The target is a peptidase M23 domain-containing protein from Longimonas, and the sequence used here may be a single domain of it. Its site combines several loops with a few strand residues and a helical stretch near the C-terminus. The binder is a 120-residue nanobody. All structures and binding effects described here are computed, and none has been measured.

Target sequence: MLRRTPDTLHPVIYFPEETPSPVVDLTETYDREQLRAMTWAIGRYNEVRTQAMYSTPQYDAARRVHMGIDIWAPAGTPVHACAKGVIADCAYHDEPGNYGGTVITRHDTLADAPLWILHGHLARQSAMQHTPGDAIDAGAIIGALGDAHENGGWVPHLHIQLAWHAPKQADYPGVVRLDERAAAVQRYPDPRWVLGPVY

Starting nanobody: QVQLQESGGGLVQAGGSLRLSCAASGSISSNYEMGWYRQAPGKQRELVAAIFDDGFTIYANSVKGRFTISRDNAANTVYLQMNSLKPEDTAVYYCNVETYRGSWYSTDYWGQGTQVTVSS

Numbering runs sequentially along each chain and follows no antibody scheme. In the starting model, the binder's CDR3 lies along the target loops around Asn98 and Gly174, CDR2 sits against target Arg187, and CDR1 reaches target Lys168. The framework also takes part, meeting target Arg177, Asp179 and Ala183. A script chooses the swaps, and each variant is built from and compared with the incumbent, the best design so far.

My guess from the prediction is that D54G with G102P weakens binding. In the starting design, binder Asp54 in CDR2 forms a salt bridge with target Arg187, while the backbone of Gly102 in CDR3 hydrogen-bonds to target Asp171 and the backbone of Gly174. The variant has no reliable placement on the target, so its new contacts cannot be read. Glycine removes the charge at 54, and proline restricts the backbone at 102 and removes its amide hydrogen. Either could be responsible, and neither is kept.

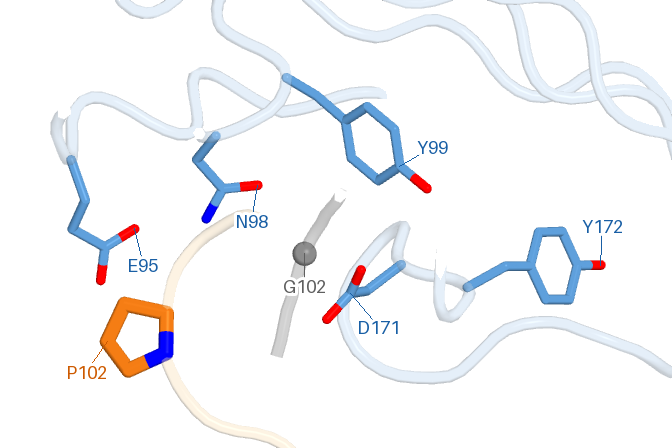
G102P, with the variant laid onto the earlier pose near target Asn98, Tyr99 and Asp171, showing the old side chain in gray, the new one in orange and target residues in blue. Each close-up shows one of several predicted models, with close polar atoms joined by dashes; the text goes by what most predictions agree on, which may be fewer bonds.

In the modelling, F52L, S103A and W104L together appear to boost binding. In CDR2, binder Phe52 rests on target Arg187, and the leucine replacing it reaches His165 as well. In CDR3, alanine at 103 gives up the serine's hydrogen bond to the backbone of target Gly97, keeps its hold on Asn98 and Tyr99, and adds backbone hydrogen bonds with Gly174 and Val175. Leucine at 104 retains the tryptophan's contacts with target Tyr54, Tyr59 and Val175, trading Arg64 for Gly97 and Trp154.

Elsewhere, binder Glu33 gains a salt bridge with target Arg187, and binder Glu98 gains one with target Arg63. Trimmer side chains may let both loops settle closer, though this variant cannot divide the credit. All three swaps enter the incumbent.

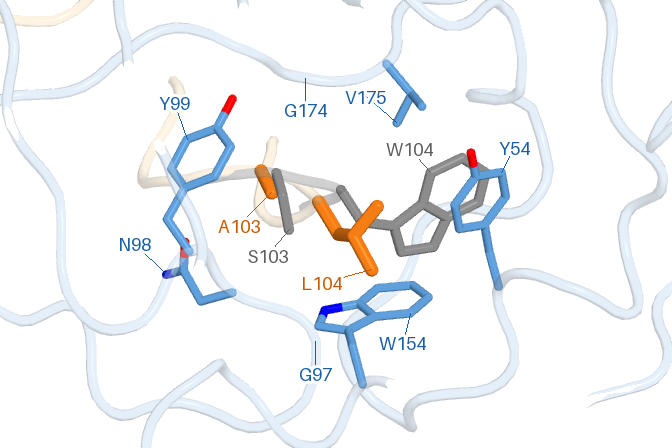
W104L and S103A among target Tyr54, Gly97, Asn98, Tyr99, Trp154, Gly174 and Val175.

If G102R is introduced, binding is expected to weaken. The incumbent's Gly102 hydrogen-bonds through its backbone to target Asp171, whereas the arginine variant finds no dependable pose. A positive charge near an aspartate might look attractive, but the long side chain probably lacks room where the binder's backbone runs so close to the target. Glycine stays.

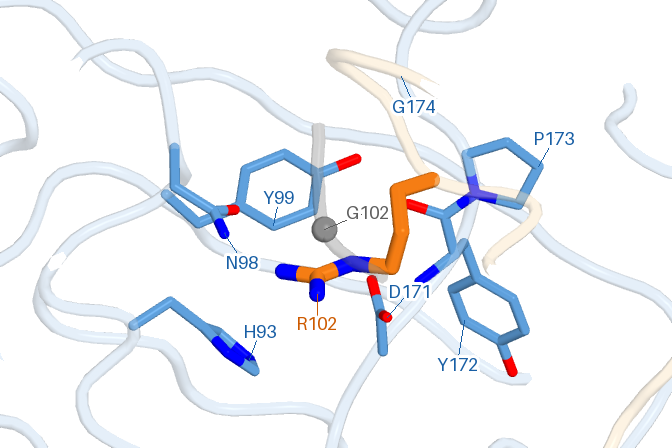
G102R, with the variant laid onto the earlier pose beside target Asn98, Tyr99, Asp171, Tyr172 and Gly174.

When Y105G is introduced, the predicted complex is much tighter. Binder Tyr105 in CDR3 lies against target Gln58, Glu95 and Asn98 and hydrogen-bonds to the backbone of Pro96. The glycine only grazes target Pro173, Gly174 and Val175, so the gain is unlikely to come from its own contacts.

Its neighbours shift, however. Binder Gly102 recovers its backbone hydrogen bond with target Gly174, Arg101 reaches target Gln58, and Leu104 reaches target Thr56, while Tyr100 leaves target Asp171 and Tyr172. I infer that removing the ring, or freeing the backbone, lets CDR3 seat better. A well-connected side chain can evidently still be a liability, and Y105G is carried forward.

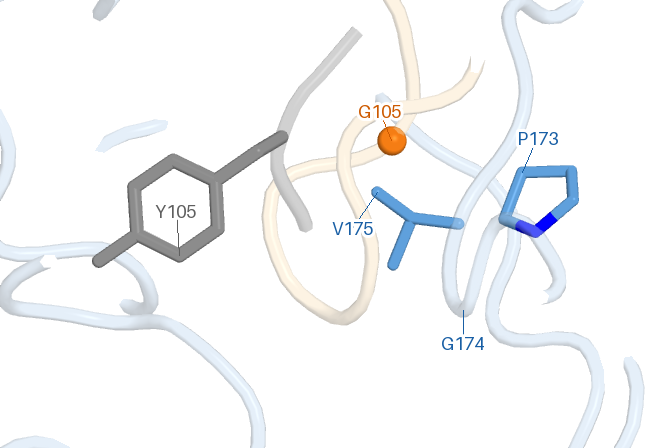
Y105G, with the old binder laid onto the new pose by target Pro173, Gly174 and Val175.

Grafting R101G and L104G onto the incumbent greatly loosens its predicted grip. Binder Arg101 supplies a salt bridge with target Glu95 and a hydrogen bond to Gln58, and binder Leu104 covers target Thr56, Glu95, Gly97 and Asn98. With both side chains gone, the model cannot place the binder with any assurance. Lost charge pairing, lost packing and an overly flexible CDR3 are all plausible causes, and the pair is dropped.

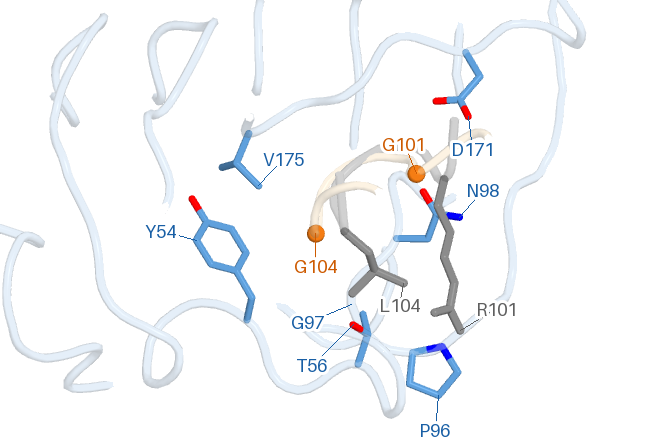
L104G and R101G near target Tyr54, Thr56, Pro96, Gly97, Asn98 and Asp171.

My reading of the prediction is that E98D with A103G weakens binding severely. Binder Glu98 in CDR3 pairs with target Arg177 while sitting near the like-charged Glu180. The shorter aspartate pairs with target Arg63 instead and remains close to Glu180. Glycine at 103 keeps the backbone hydrogen bond to target Asn98 but loses the alanine's packing against Asn98 and Tyr99. The variant thus gives up a snug methyl contact without relieving the likely repulsion, although the two effects cannot be separated. The incumbent stands.

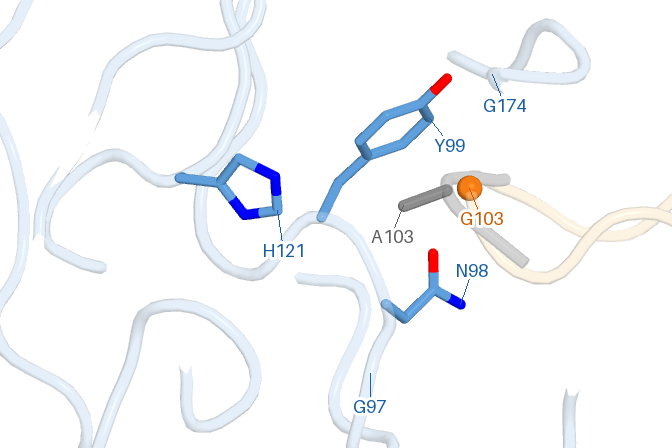
A103G beside target Gly97, Asn98, Tyr99, His121 and Gly174.

By the computation, T57A appears to improve binding. Neither threonine nor alanine at this CDR2 position makes a lasting contact with the target. The only changes elsewhere are losses, as binder Arg101 leaves target Gln58 and binder Leu104 leaves target Thr56. The contacts do not explain the gain, but T57A joins the incumbent.

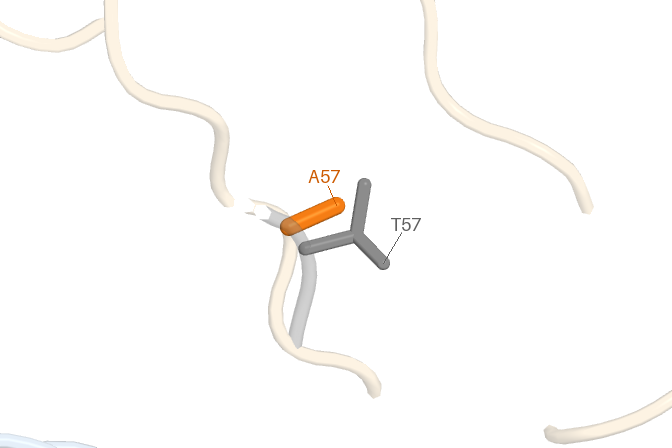
T57A, with no target residue near enough to be drawn.

If L52F, D53S and A103G are introduced, binding is predicted to weaken sharply. In the incumbent, binder Leu52 lies against target His165 and Arg187, Asp53 forms a salt bridge with target Lys168, and Ala103 nestles against target Asn98 and Tyr99. The variant yields no trustworthy pose. It restores a bulky ring, removes a charge and deletes a methyl group at once, so the cost cannot be assigned to any one swap. None is retained.

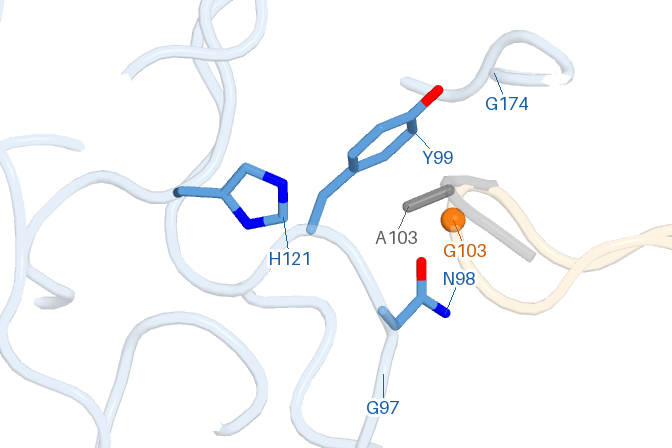
A103G with target Gly97, Asn98, Tyr99, His121 and Gly174 around it.

With R101Y in place, the modelled complex is much weaker. Binder Arg101 forms a salt bridge with target Glu95, whereas tyrosine merely brushes target Asn98 and Asp171. Binder Leu104 also loses its contact with Glu95. This single swap suggests that bulk is no substitute for a long, positively charged side chain here, which also fits the earlier result involving glycine at 101. Arginine remains.

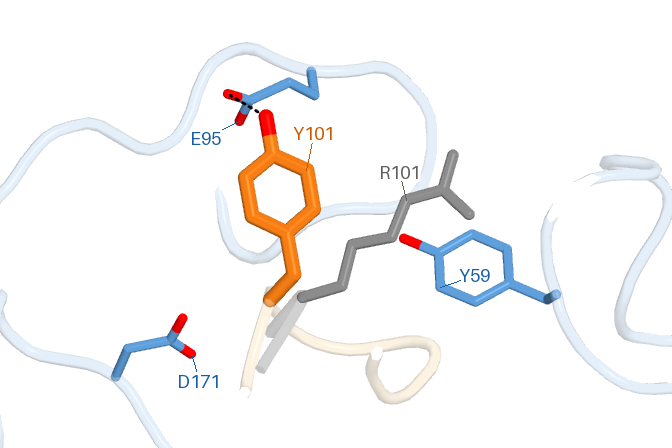
R101Y near target Tyr59, Glu95 and Asp171.

Adding I58V and E98A to the incumbent improves its predicted grip. Binder Ile58 in CDR2 touches target Ala183 and Arg187, and the smaller valine contacts Gln186 as well. Alanine at 98 abandons the salt bridge with target Arg177 but also removes a negative charge from beside target Glu180, which the earlier aspartate did not do.

Binder Leu47 now meets target Ala183, and binder Phe56 gains packing on target Trp164 and a backbone hydrogen bond to Arg187, although binder Ser30 loses a hydrogen bond to target Gln169. A closer fit on the helix and relief of repulsion are both reasonable explanations. Neither swap is tested alone, and both go forward.

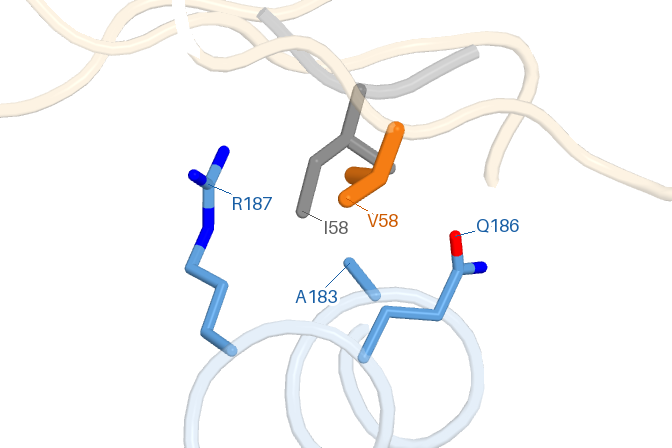
I58V against target Ala183, Gln186 and Arg187.

From the prediction, I expect T99Q to leave binding about the same. Neither the threonine nor the longer glutamine at this CDR3 position engages the target consistently, which may be why the exchange is tolerated. Binder Phe56 loses its packing on target Arg187 without an evident cost. The incumbent keeps Thr99.

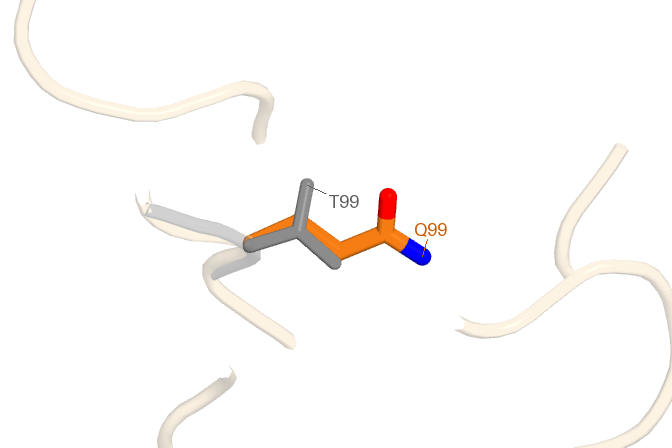
T99Q, which has no target residue close enough to show.

In the modelling, G102L appears to compromise binding badly. The backbone hydrogen bonds from binder Gly102 to target Asp171 and Gly174 disappear, and leucine makes only glancing contact with target Glu95, Asn98, Asp171 and Pro173. The disturbance spreads: binder Ser30 and Asn31 lose their hydrogen bonds to target Lys168, and binder Tyr37 loses its bond to target Arg177. Since a nonpolar side chain fares poorly just as a charged one does, the likely constraint is space or a backbone shape that suits glycine. The swap is discarded.

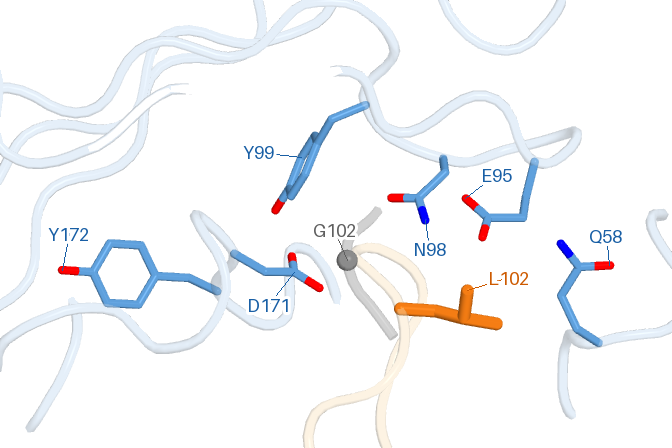
G102L among target Gln58, Glu95, Asn98, Tyr99, Asp171 and Tyr172.

If Y100F is introduced, predicted binding stays roughly level. Both rings at this CDR3 position rest on target Pro173, which suggests that the tyrosine's hydroxyl adds little. Binder Leu104 picks up target Gln58, while binder Phe56 slips off target Arg187. With no clear advantage to the swap, Tyr100 stays.

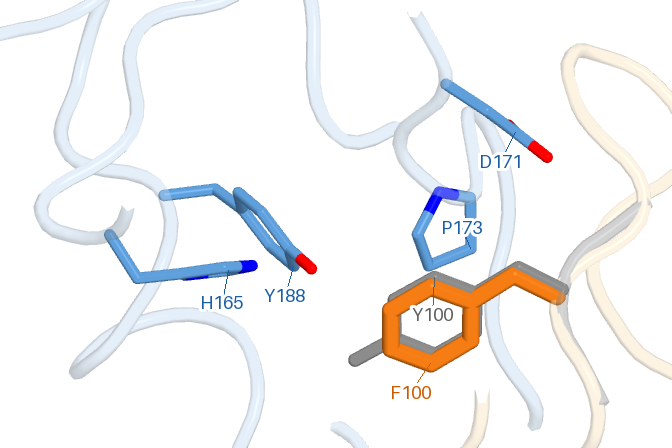
Y100F beside target His165, Asp171, Pro173 and Tyr188.

When L52F is introduced alone, the computed complex is weaker. Phenylalanine keeps the leucine's contact with target Arg187 but loses His165. The binder also gives up the salt bridge from Glu33 to target Arg187, the contact of Leu47 with target Ala183, and that of Phe56 with target Trp164. The rigid ring probably holds this face of the binder slightly off the target. This reversal isolates one of the earlier swaps and supports keeping leucine at 52.

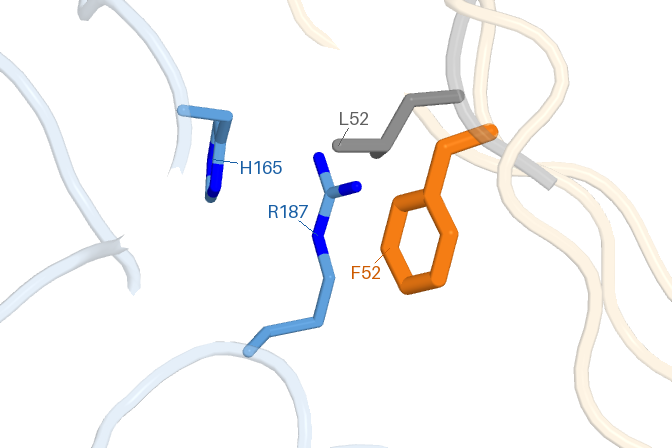
L52F next to target His165 and Arg187.

Grafting A50K onto the incumbent loosens its predicted grip considerably. Binder Ala50 in CDR2 has only a faint contact with target Arg187. Lysine gains a salt bridge with target Glu180, and binder Tyr37 adds a hydrogen bond to the same residue. However, the new charge also sits near target Arg177, and binder Phe56 loses its packing on target Trp164 and its backbone hydrogen bond to Arg187. Crowding and repulsion probably outweigh the new pairing, and alanine is retained.

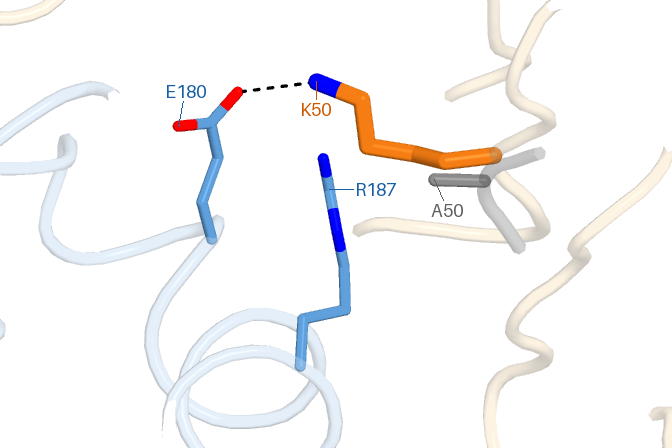
A50K by target Glu180 and Arg187.

My guess, going by the model, is that L52F, A103G and L104I together weaken binding greatly. The incumbent's Leu52 contacts target His165 and Arg187, its Ala103 contacts target Asn98 and Tyr99, and its Leu104 contacts target Glu95 and Gly97. The variant has no settled pose to compare. L52F is unfavorable alone, and every variant carrying A103G has fared much worse, though always alongside other swaps. Isoleucine branches closer to the backbone than leucine, but its own effect is unknown. The incumbent is unchanged.

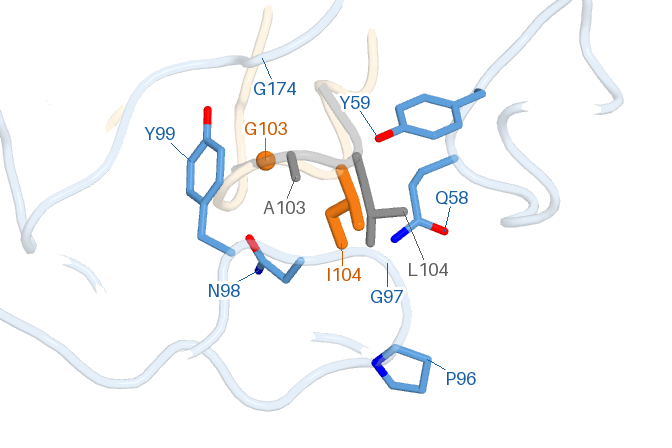
L104I and A103G near target Gln58, Tyr59, Gly97, Asn98, Tyr99 and Gly174.

By the computation, N31T, D53Y and G102P together appear to compromise binding heavily. Binder Asn31 in CDR1 packs against target Lys168 and hydrogen-bonds to its backbone, while threonine holds no steady contact. Tyrosine at 53 trades the salt bridge with target Lys168 for packing on it and a hydrogen bond to the backbone of Ala166. Proline at 102 loses the bonds to target Asp171 and Gly174, and its backbone bonds to Arg63 instead.

Binder Tyr32 gains contacts with target His165 and Lys168, but binder Ser30 and Tyr37 lose their hydrogen bonds to target Lys168 and Arg177 respectively. The interface seems to rearrange. Proline is a suspect, given the other results at 102, but the swaps around Lys168 may share the cost. None is adopted.

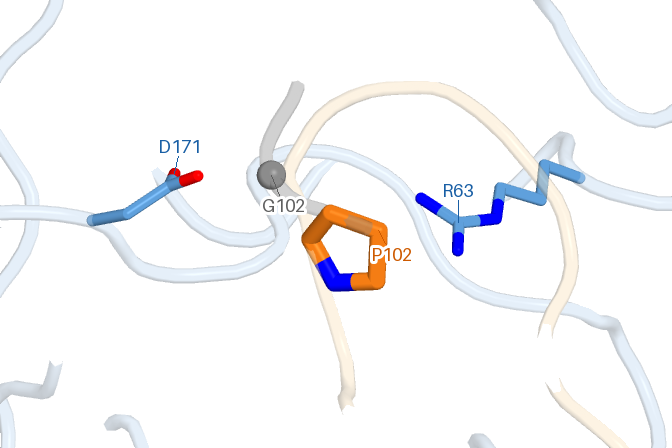
G102P, with the old binder laid onto the new pose near target Arg63 and Asp171.

The best design overall is the incumbent formed when I58V and E98A are added. It carries F52L, T57A, I58V, E98A, S103A, W104L and Y105G, all of which make a side chain smaller. Its modelled interface is confident, and it is predicted to bind far better than the start.

Final nanobody: QVQLQESGGGLVQAGGSLRLSCAASGSISSNYEMGWYRQAPGKQRELVAAILDDGFAVYANSVKGRFTISRDNAANTVYLQMNSLKPEDTAVYYCNVATYRGALGSTDYWGQGTQVTVSS

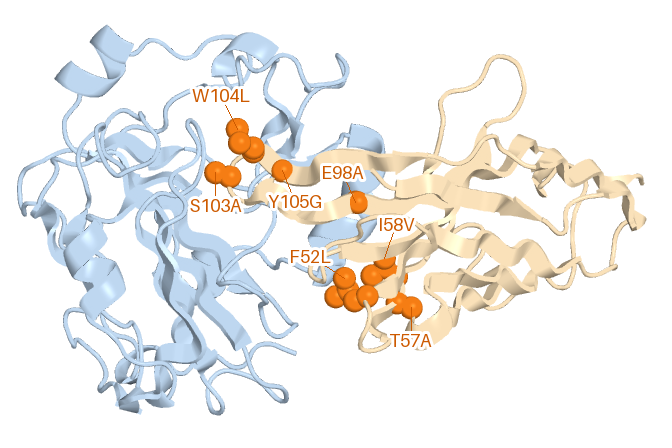
The whole final complex, with the target in pale blue, the binder in pale orange and the side chains that differ from the start as orange spheres.

For this target, the predictions favor a compact CDR3 whose backbone lies close against the loops around target Asn98 and Gly174. The clearest preferences in the binder are glycine at 102 for backbone bonding to target Asp171 and Gly174, arginine at 101 to pair with target Glu95, and glycine over tyrosine at 105. Alanine at 103 and leucine at 104 provide modest nonpolar packing, though their support comes from combined swaps. Either tyrosine or phenylalanine at 100 can cover target Pro173.

Around target Arg187, the predictions favor leucine at binder position 52 and alanine over lysine at 50. Valine at 58 and alanine at 98 are favored as a pair, and alanine at 57 for no visible reason. The final model also has binder Ser30, Asn31 and Asp53 holding target Lys168, and binder Glu33 and Phe56 on target Arg187. Binder Tyr37, Asp108 and Trp110 surround target Arg177, while Arg45 pairs with target Asp179 and Leu47 meets target Ala183. These contacts are sensible to preserve, although none is tested by a single swap.

The predictions argue against replacing binder Gly102, putting rings at 52, 101 or 105, or cutting 103 or 104 back to glycine along with other swaps. They also discourage adding a charge for one salt bridge without checking the space and the like charges around it.